Mutating a minibinder against an HPF/RaiA family protein

The target was an HPF/RaiA family ribosome-associated protein from an unclassified Flavihumibacter.

Target sequence: MTIEIHSPYQKVDEKFLLELEKEIMHLSNLNKNISRAEINFRIDDPASLENKICEIRLTIYSDNLFSRRVSSSFEEAAREVIGDLHSKVVNQALLKNELPDELTTSIEI

Starting binder: NPELEAALESGYYVLDADDLQRAYSRVDREAKREGETDEEVILERNLRADRRLVRRAAEAALAQ

Folding the sequences together gives this model.
Amino acid sequence: MTIEIHSPYQKVDEKFLLELEKEIMHLSNLNKNISRAEINFRIDDPASLENKICEIRLTIYSDNLFSRRVSSSFEEAAREVIGDLHSKVVNQALLKNELPDELTTSIEI
Amino acid sequence: NPELEAALESGYYVLDADDLQRAYSRVDREAKREGETDEEVILERNLRADRRLVRRAAEAALAQ
Repeated sequence: MTIEIHSPYQKVDEKFLLELEKEIMHLSNLNKNISRAEINFRIDDPASLENKICEIRLTIYSDNLFSRRVSSSFEEAAREVIGDLHSKVVNQALLKNELPDELTTSIEI
Repeated sequence: NPELEAALESGYYVLDADDLQRAYSRVDREAKREGETDEEVILERNLRADRRLVRRAAEAALAQ
């Protein structure tokens, strides 16, 4: 799996980026068919207090799982995106019957 | 190398997850062997490994 990061503003904390990379690798462990993660940080409307965008796109076979969140900080937006993608990754793996055993007892279909 | 430094300043990089996993595992093994338990020291070692991989990826891209 490749991890692509676009952070032209260089305002995202380096320690948080390391944590984010580890979270992406964790998602790959939940779904082994993820081949690429594309992470984009950008700023939207300068008049808004919540204008820090995080977008993450995961490539799974020929499909994409995508999440976008806006917050007052890039770190918080990224945490929200990861939480959303965790659910989507689990649901995709469940539909393909590829979910790890430790998760199958907790999931309601 | 001014081209390399410009690439590193662009805020764009591509990493291989297997390379990252191997690097973090090496940091953990060395810390256990040394008896190092300070989380800030281990974190700084992981950050140094990450920066090295980012630089290596940029060098490979420029060689294309």

All structures and changes in binding described here were computed predictions, and none was measured in the lab.

The first round changed the binder's Gly11 to Ala, Leu15 to Val and Leu47 to Tyr. Gly11 and Leu15 had made backbone hydrogen bonds with target Ser7 and Ile3, while Leu47, in the binder's third helix, lay against target Glu14 and Leu18. Predicted binding was greatly reduced from the starting design. No reliable complex emerged, so the cause could not be traced.

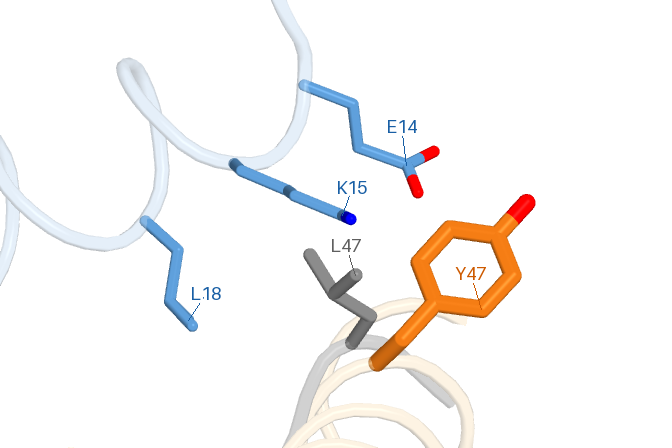
Leu47 to Tyr, overlaid on the earlier pose, with the old side chain gray, the new one orange and target Glu14, Lys15 and Leu18 blue. Only one of the repeated predictions is pictured each time, with dashes for its possible hydrogen bonds; the text follows the consensus of the predictions, so the two can differ.

Round two combined Leu15 to Met, Tyr24 to Phe and Arg51 to Asn. Tyr24, in the second helix, had touched target Leu18, Lys22 and Met25 and hydrogen-bonded to Glu21; Arg51 had a salt bridge with target Glu14. Predicted affinity was far lower, and the binder's placement was uncertain. Removing two polar partners of the target's glutamates may have contributed.

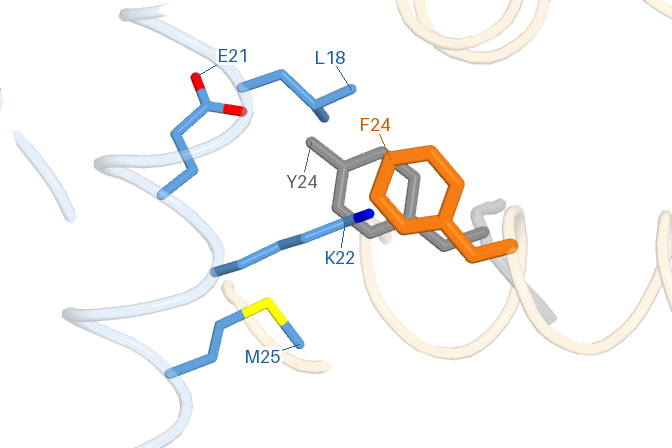
Tyr24 to Phe beside target Leu18, Glu21, Lys22 and Met25.

Round three made Gly11 to Ile, Leu15 to Met, Asn46 to Tyr and Asp50 to His. Asn46 and Asp50 had both touched target Leu18, with Asp50 near the like-charged target Glu21. Predicted binding was essentially unchanged, and the starting design stayed. Ile11 added packing with target Ser7, Lys11 and Val12, and His50 hydrogen-bonded to Glu21, but Tyr46 only grazed Leu18. Met15 kept its backbone bond, so it was unlikely to explain round two alone.

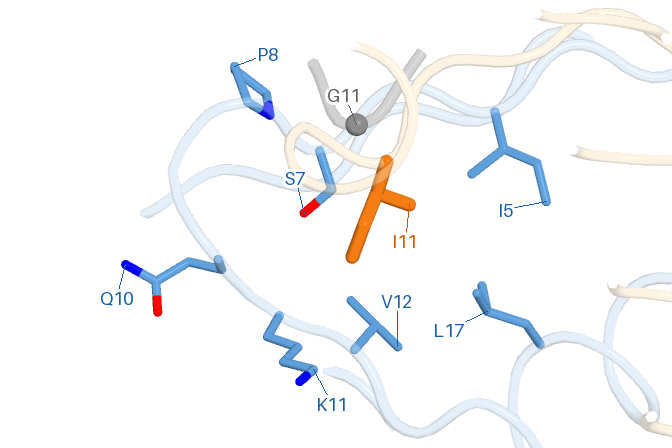
Gly11 to Ile near target Ser7, Lys11 and Val12.

Round four brought Glu36 to Ile, Glu44 to Arg and Asn46 to Leu. Only Asn46 had steadily touched the target, at Leu18. The variant scored above the start and became the running best, carrying all three mutations forward. Leu46 still met target Leu18, and binder Tyr13 gained a hydrogen bond to target Glu21. Positions 36 and 44 remained out of contact, though shedding two negative charges may have suited this glutamate-bearing surface.

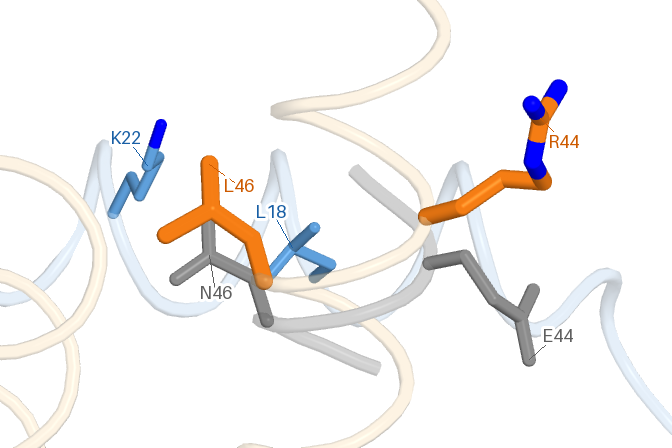
Asn46 to Leu and Glu44 to Arg, with target Leu18 and Lys22.

Round five tried Leu15 to Arg, Gln21 to Arg and Arg51 to Lys. Leu15 had paired with target Ile3, Gln21 had brushed target Met25, and Arg51 in the running best bridged to target Glu21. Predicted affinity was much lower. Arg15 formed a salt bridge with Glu21, Arg21 bonded to the backbone of Met25, and Lys51 paired with target Glu14, while binder Tyr13 lost its bond to Glu21. The added polar contacts may not have repaid the cost of putting a charge in the strand near target Ile3 and Ile5.

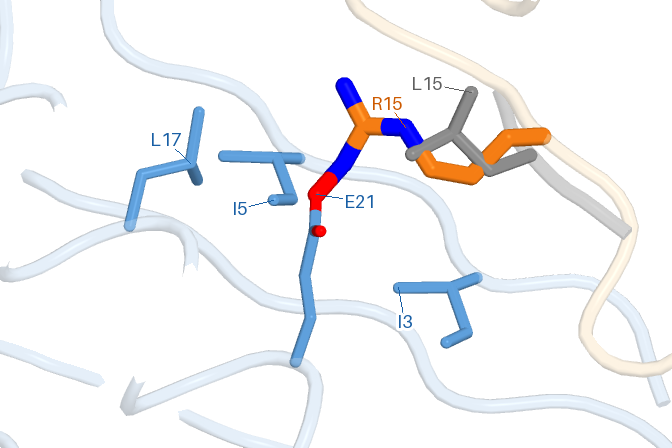
Leu15 to Arg among target Ile3, Ile5, Leu17 and Glu21.

In round six, Leu15 to Phe and Asp16 to Ser accompanied Arg51 to Lys. The two strand residues had bonded to target Ile3 and skimmed Met1, respectively. The design scored below the running best. Phe15 packed against target Ile3 and Glu21, and Ser16 changed little. Lys51 again turned to Glu14 and Tyr13 again lost its bond, making the shared lysine a suspect.

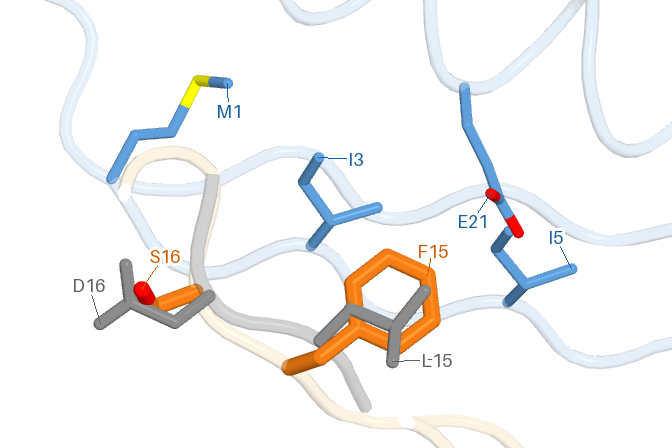
Leu15 to Phe and Asp16 to Ser, with target Met1, Ile3, Ile5 and Glu21.

Round seven made Ala17 to Arg, Leu20 to Phe, Leu47 to Lys and Arg51 to Met. Ala17 had backbone-bonded to target Met1, Leu20 and Leu47 had touched target Met25 and Glu14, and Arg51 had bridged to Glu21. Predicted binding was sharply reduced. Arg17 and Phe20 reached more of the target helix, but Arg17 approached the like-charged target Lys32. Met51 could form no salt bridge, and binder Tyr13 and Tyr24 both lost their bonds to Glu21. Wider contact apparently did not offset these costs.

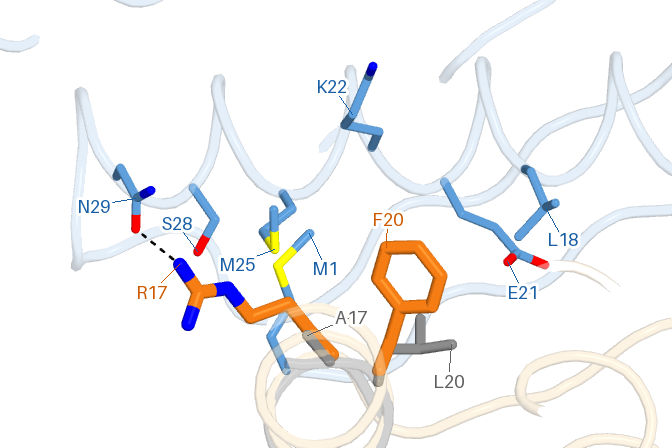
Ala17 to Arg and Leu20 to Phe near target Met1, Glu21, Met25, Ser28 and Asn29.

Round eight combined Tyr12 to Leu, Leu43 to Phe, Leu47 to Glu and Arg51 to Lys. The first three had rested against target His6, Lys15 and Glu14, respectively. The variant scored far below the running best and had no dependable binding mode. Repulsion between Glu47 and target Glu14 was one plausible cause.

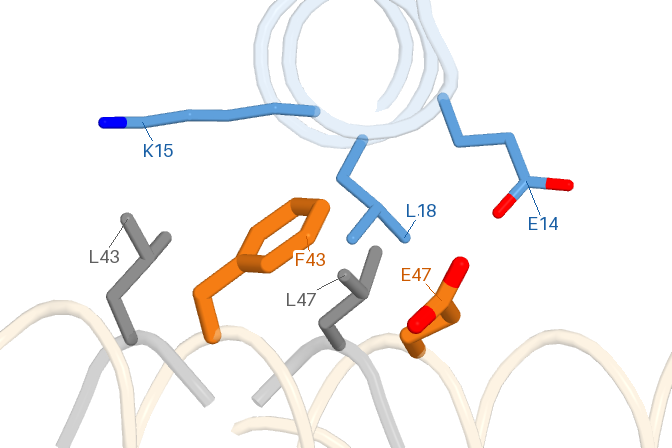
Leu43 to Phe and Leu47 to Glu, with target Glu14, Lys15 and Leu18.

Round nine changed only Asp50 to Arg. The aspartate had touched target Leu18 while sitting close to Glu21. Predicted affinity was higher, and this became the running best. Arg50 lay across both target residues and formed a salt bridge with Glu21, although binder Tyr24 lost its hydrogen bond there. The gain belonged to this one mutation, most likely because it turned repulsion into attraction while keeping nonpolar contact.

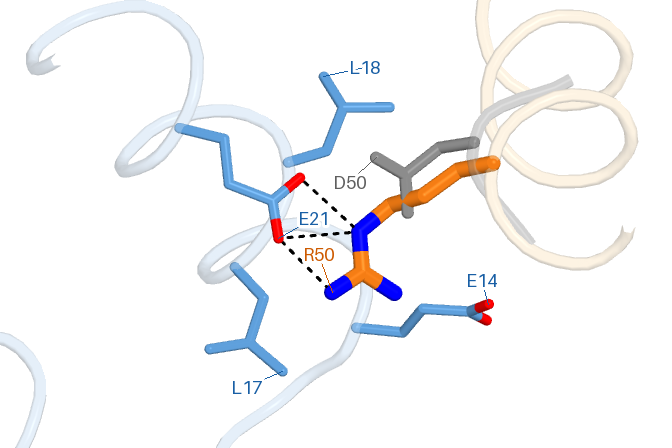
Asp50 to Arg facing target Glu14, Leu17, Leu18 and Glu21.

Round ten made Asp16 to Pro, Ala17 to Arg, Leu47 to Lys and Arg50 to Glu. Asp16 and Ala17 had adjoined target Met1, Leu47 and Arg50 had covered target Leu18, and Arg50 had bridged to Glu21. Predicted binding was greatly reduced, with no trustworthy pose. Glu50 presumably restored the repulsion, and proline may have strained the strand's end.

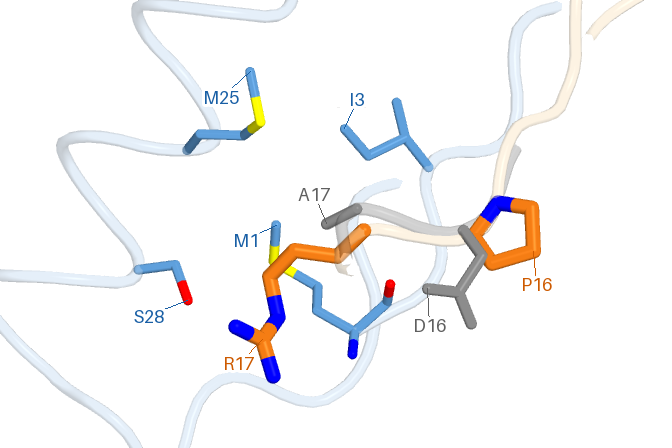
Ala17 to Arg and Asp16 to Pro, overlaid on the earlier pose beside target Met1, Ile3 and Met25.

Round eleven tried Glu9 to Phe, Ala17 to Leu, Leu47 to Met and Arg50 to Lys. Glu9 had a backbone hydrogen bond with target Gln10, Ala17 had touched target Met1 and Ile3, and the other two had shared target Leu18. Predicted affinity was lower. Phe9 met target Tyr9, Leu17 reached target Ile24 and Met25, and Lys50 kept the salt bridge. Both Met47 and Lys50 lost contact with Leu18, however, suggesting that charge alone was not enough.

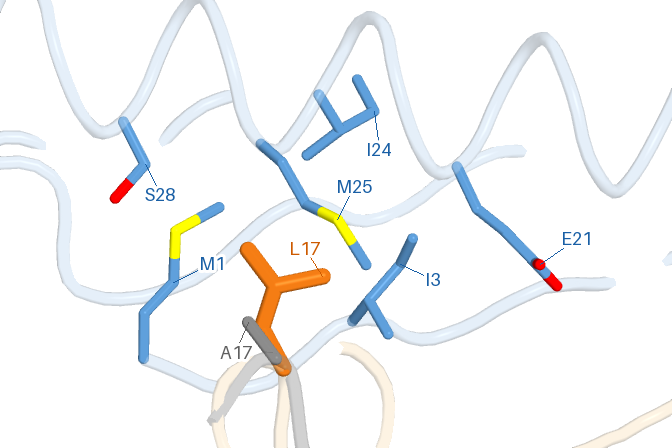
Ala17 to Leu among target Met1, Ile3, Ile24 and Met25.

Round twelve made Tyr12 to Phe, Leu20 to Ala, Leu43 to Val and Leu46 to Met. These had touched target His6, Met25, Lys15 and, lightly, Leu18 and Lys22. The variant scored about level with the running best, which stayed. Phe12 and Val43 kept their partners, Ala20 nearly let go of Met25, and Met46 sat more firmly against Leu18 and Lys22. These positions seemed to tolerate modest nonpolar swaps.

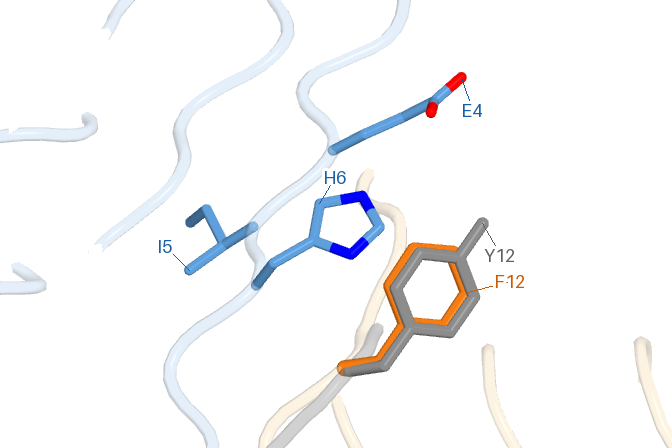
Tyr12 to Phe beside target Glu4, Ile5 and His6.

Round thirteen brought Val14 to Thr, Asp28 to Arg, Leu53 to Ala and Ala58 to Val. Only Val14 had a steady target contact, with Glu4. Predicted binding was improved, and all four entered the running best. Thr14 touched target Thr2 and Glu4, and binder Leu15 gained contact with target Ile5. Threonine may have suited that polar strand face, but Arg28 sat near the like-charged target Lys22 and binder Tyr24 lost some packing, so the contacts explained the gain only partly.

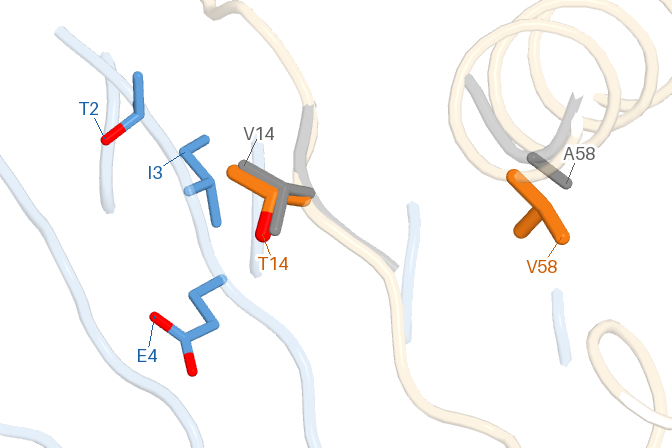
Val14 to Thr and Ala58 to Val, with target Thr2, Ile3 and Glu4.

Round fourteen combined Tyr12 to Ser, Leu15 to Asp, Ala17 to Ile and Gln21 to Asn. Tyr12 had covered target Glu4 and His6, Leu15 had touched target Ile5, Ala17 had met target Met1, Ile3 and Met25, and Gln21 had grazed Met25. Predicted affinity was lower. Ile17 and Asn21 added packing, but Ser12 and Asp15 gave theirs up, and binder Gly11 lost its backbone bond to target Ser7. The strand pairing had probably loosened.

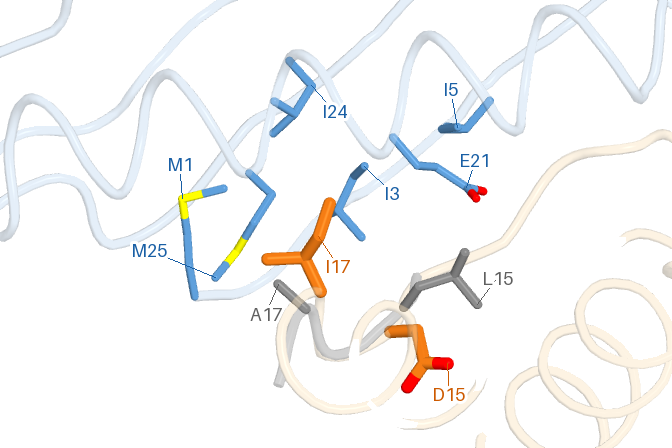
Ala17 to Ile and Leu15 to Asp near target Met1, Ile3, Ile5, Glu21 and Met25.

Round fifteen made Leu8 to Gln, Glu9 to Asp, Tyr13 to Phe and Leu20 to Val. Leu8 had brushed target Gln10 and Glu9 had bonded to it; Tyr13 had paired with target Ile5, and Leu20 had skimmed target Glu21 and Met25. The design scored far below the running best. Phe13 kept its Ile5 contacts, while Asp9 lost its bond and binder Leu15 left Ile5. These small shifts did not explain so large a drop, though Phe13 lacked the hydroxyl that had sometimes reached Glu21.

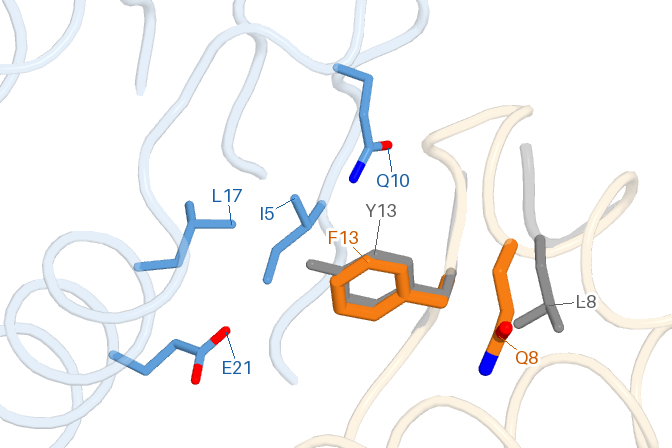
Tyr13 to Phe and Leu8 to Gln, with target Ile5, Gln10, Leu17 and Glu21.

Round sixteen paired Glu9 to Asp with Ala23 to Gly and Leu46 to Lys. Glu9 had bonded to target Gln10, Ala23 had no steady contact, and Leu46 had grazed target Leu18. Predicted binding was about the same, and nothing was kept. Asp9 left the interface and Lys46 approached the like-charged target Lys22. Asp9 alone was therefore an unlikely cause of the previous drop.

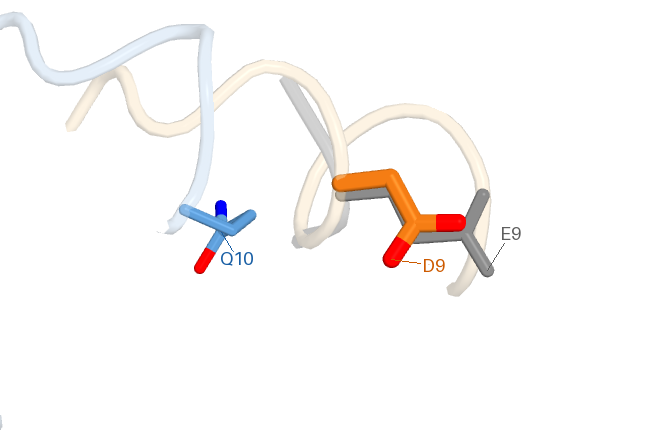
Glu9 to Asp near target Gln10.

Round seventeen changed only Arg50 to Tyr. The arginine had lain against target Leu17 and Leu18 and bridged to Glu21. Predicted affinity was far lower, and no convincing complex formed. A rigid, neutral ring presumably could not replace a flexible side chain offering both packing and positive charge.

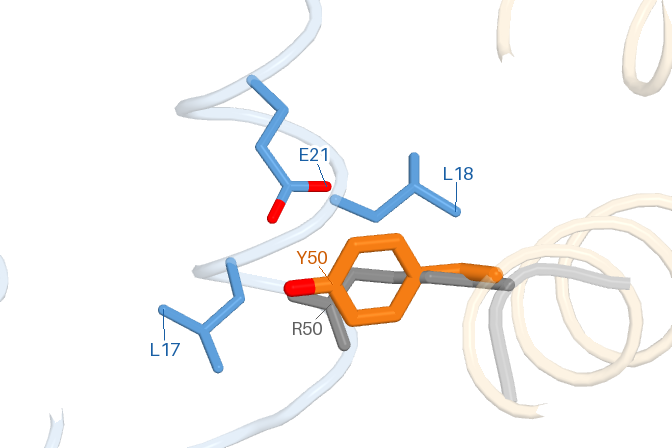
Arg50 to Tyr, overlaid on the earlier pose with target Leu17, Leu18 and Glu21.

Round eighteen made Leu8 to Ala, Asp16 to Asn, Ala17 to Leu and Leu46 to Gln. Ala17 had touched target Met1, Ile3 and Met25; the others had only brushed target Gln10, Met1 and Leu18, respectively. Predicted binding was effectively unchanged. Leu17 reached target Ile24 and Gln46 hydrogen-bonded to target Lys22, while binder Leu15 lost contact with target Ile5. Gains and losses may have cancelled.

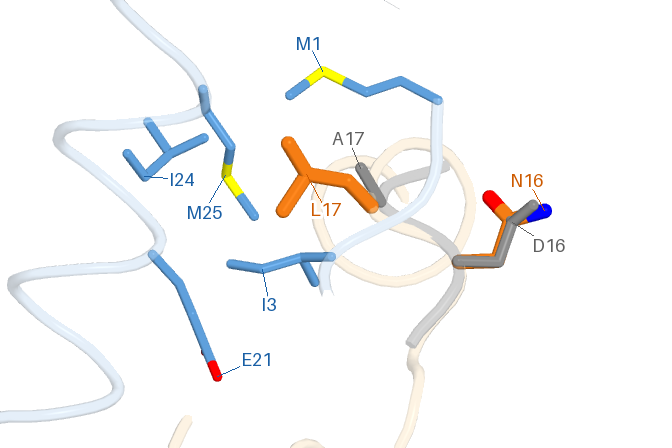
Ala17 to Leu and Asp16 to Asn, with target Met1, Ile3, Ile24 and Met25.

The best design overall came from round thirteen and also carried the mutations of rounds four and nine. It scored far above the start, with a confidently predicted interface.

Final binder: NPELEAALESGYYTLDADDLQRAYSRVRREAKREGITDEEVILRRLLRARRRAVRRAVEAALAQ

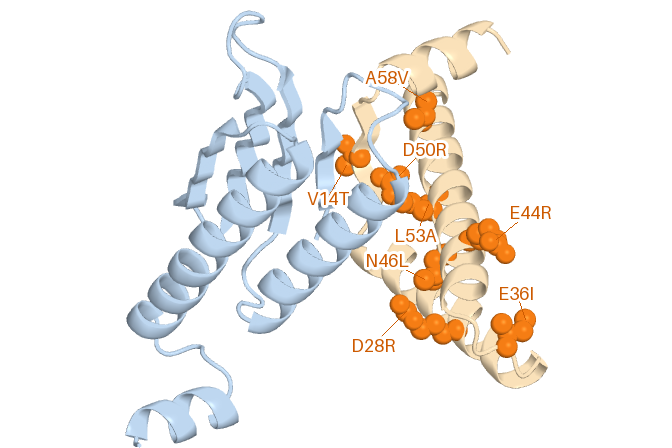
The final complex, with the target pale blue, the binder pale orange and side chains that differ from the start as orange spheres.

The predictions favored a binder that paired its backbone with target Met1, Ile3, Ile5 and Ser7 while covering the neighboring helix. Along that binder segment they favored an aromatic residue at 12 over target His6, Tyr13 and Leu15 against target Ile5, and possibly Thr14. Position 17 accepted alanine or leucine, and position 46 tolerated varied side chains. Against the target helix they favored Tyr24 and Leu47 on Leu18, a modest nonpolar residue at 43, Arg51 near Glu14 and, most clearly, Arg50 spanning Leu18 and Glu21. They argued against acidic or aromatic replacements for Arg50 and against charges at 15, 17 or 47. Every variant replacing Leu47 or Arg51, even with methionine or lysine, had lower predicted affinity, though always alongside other mutations.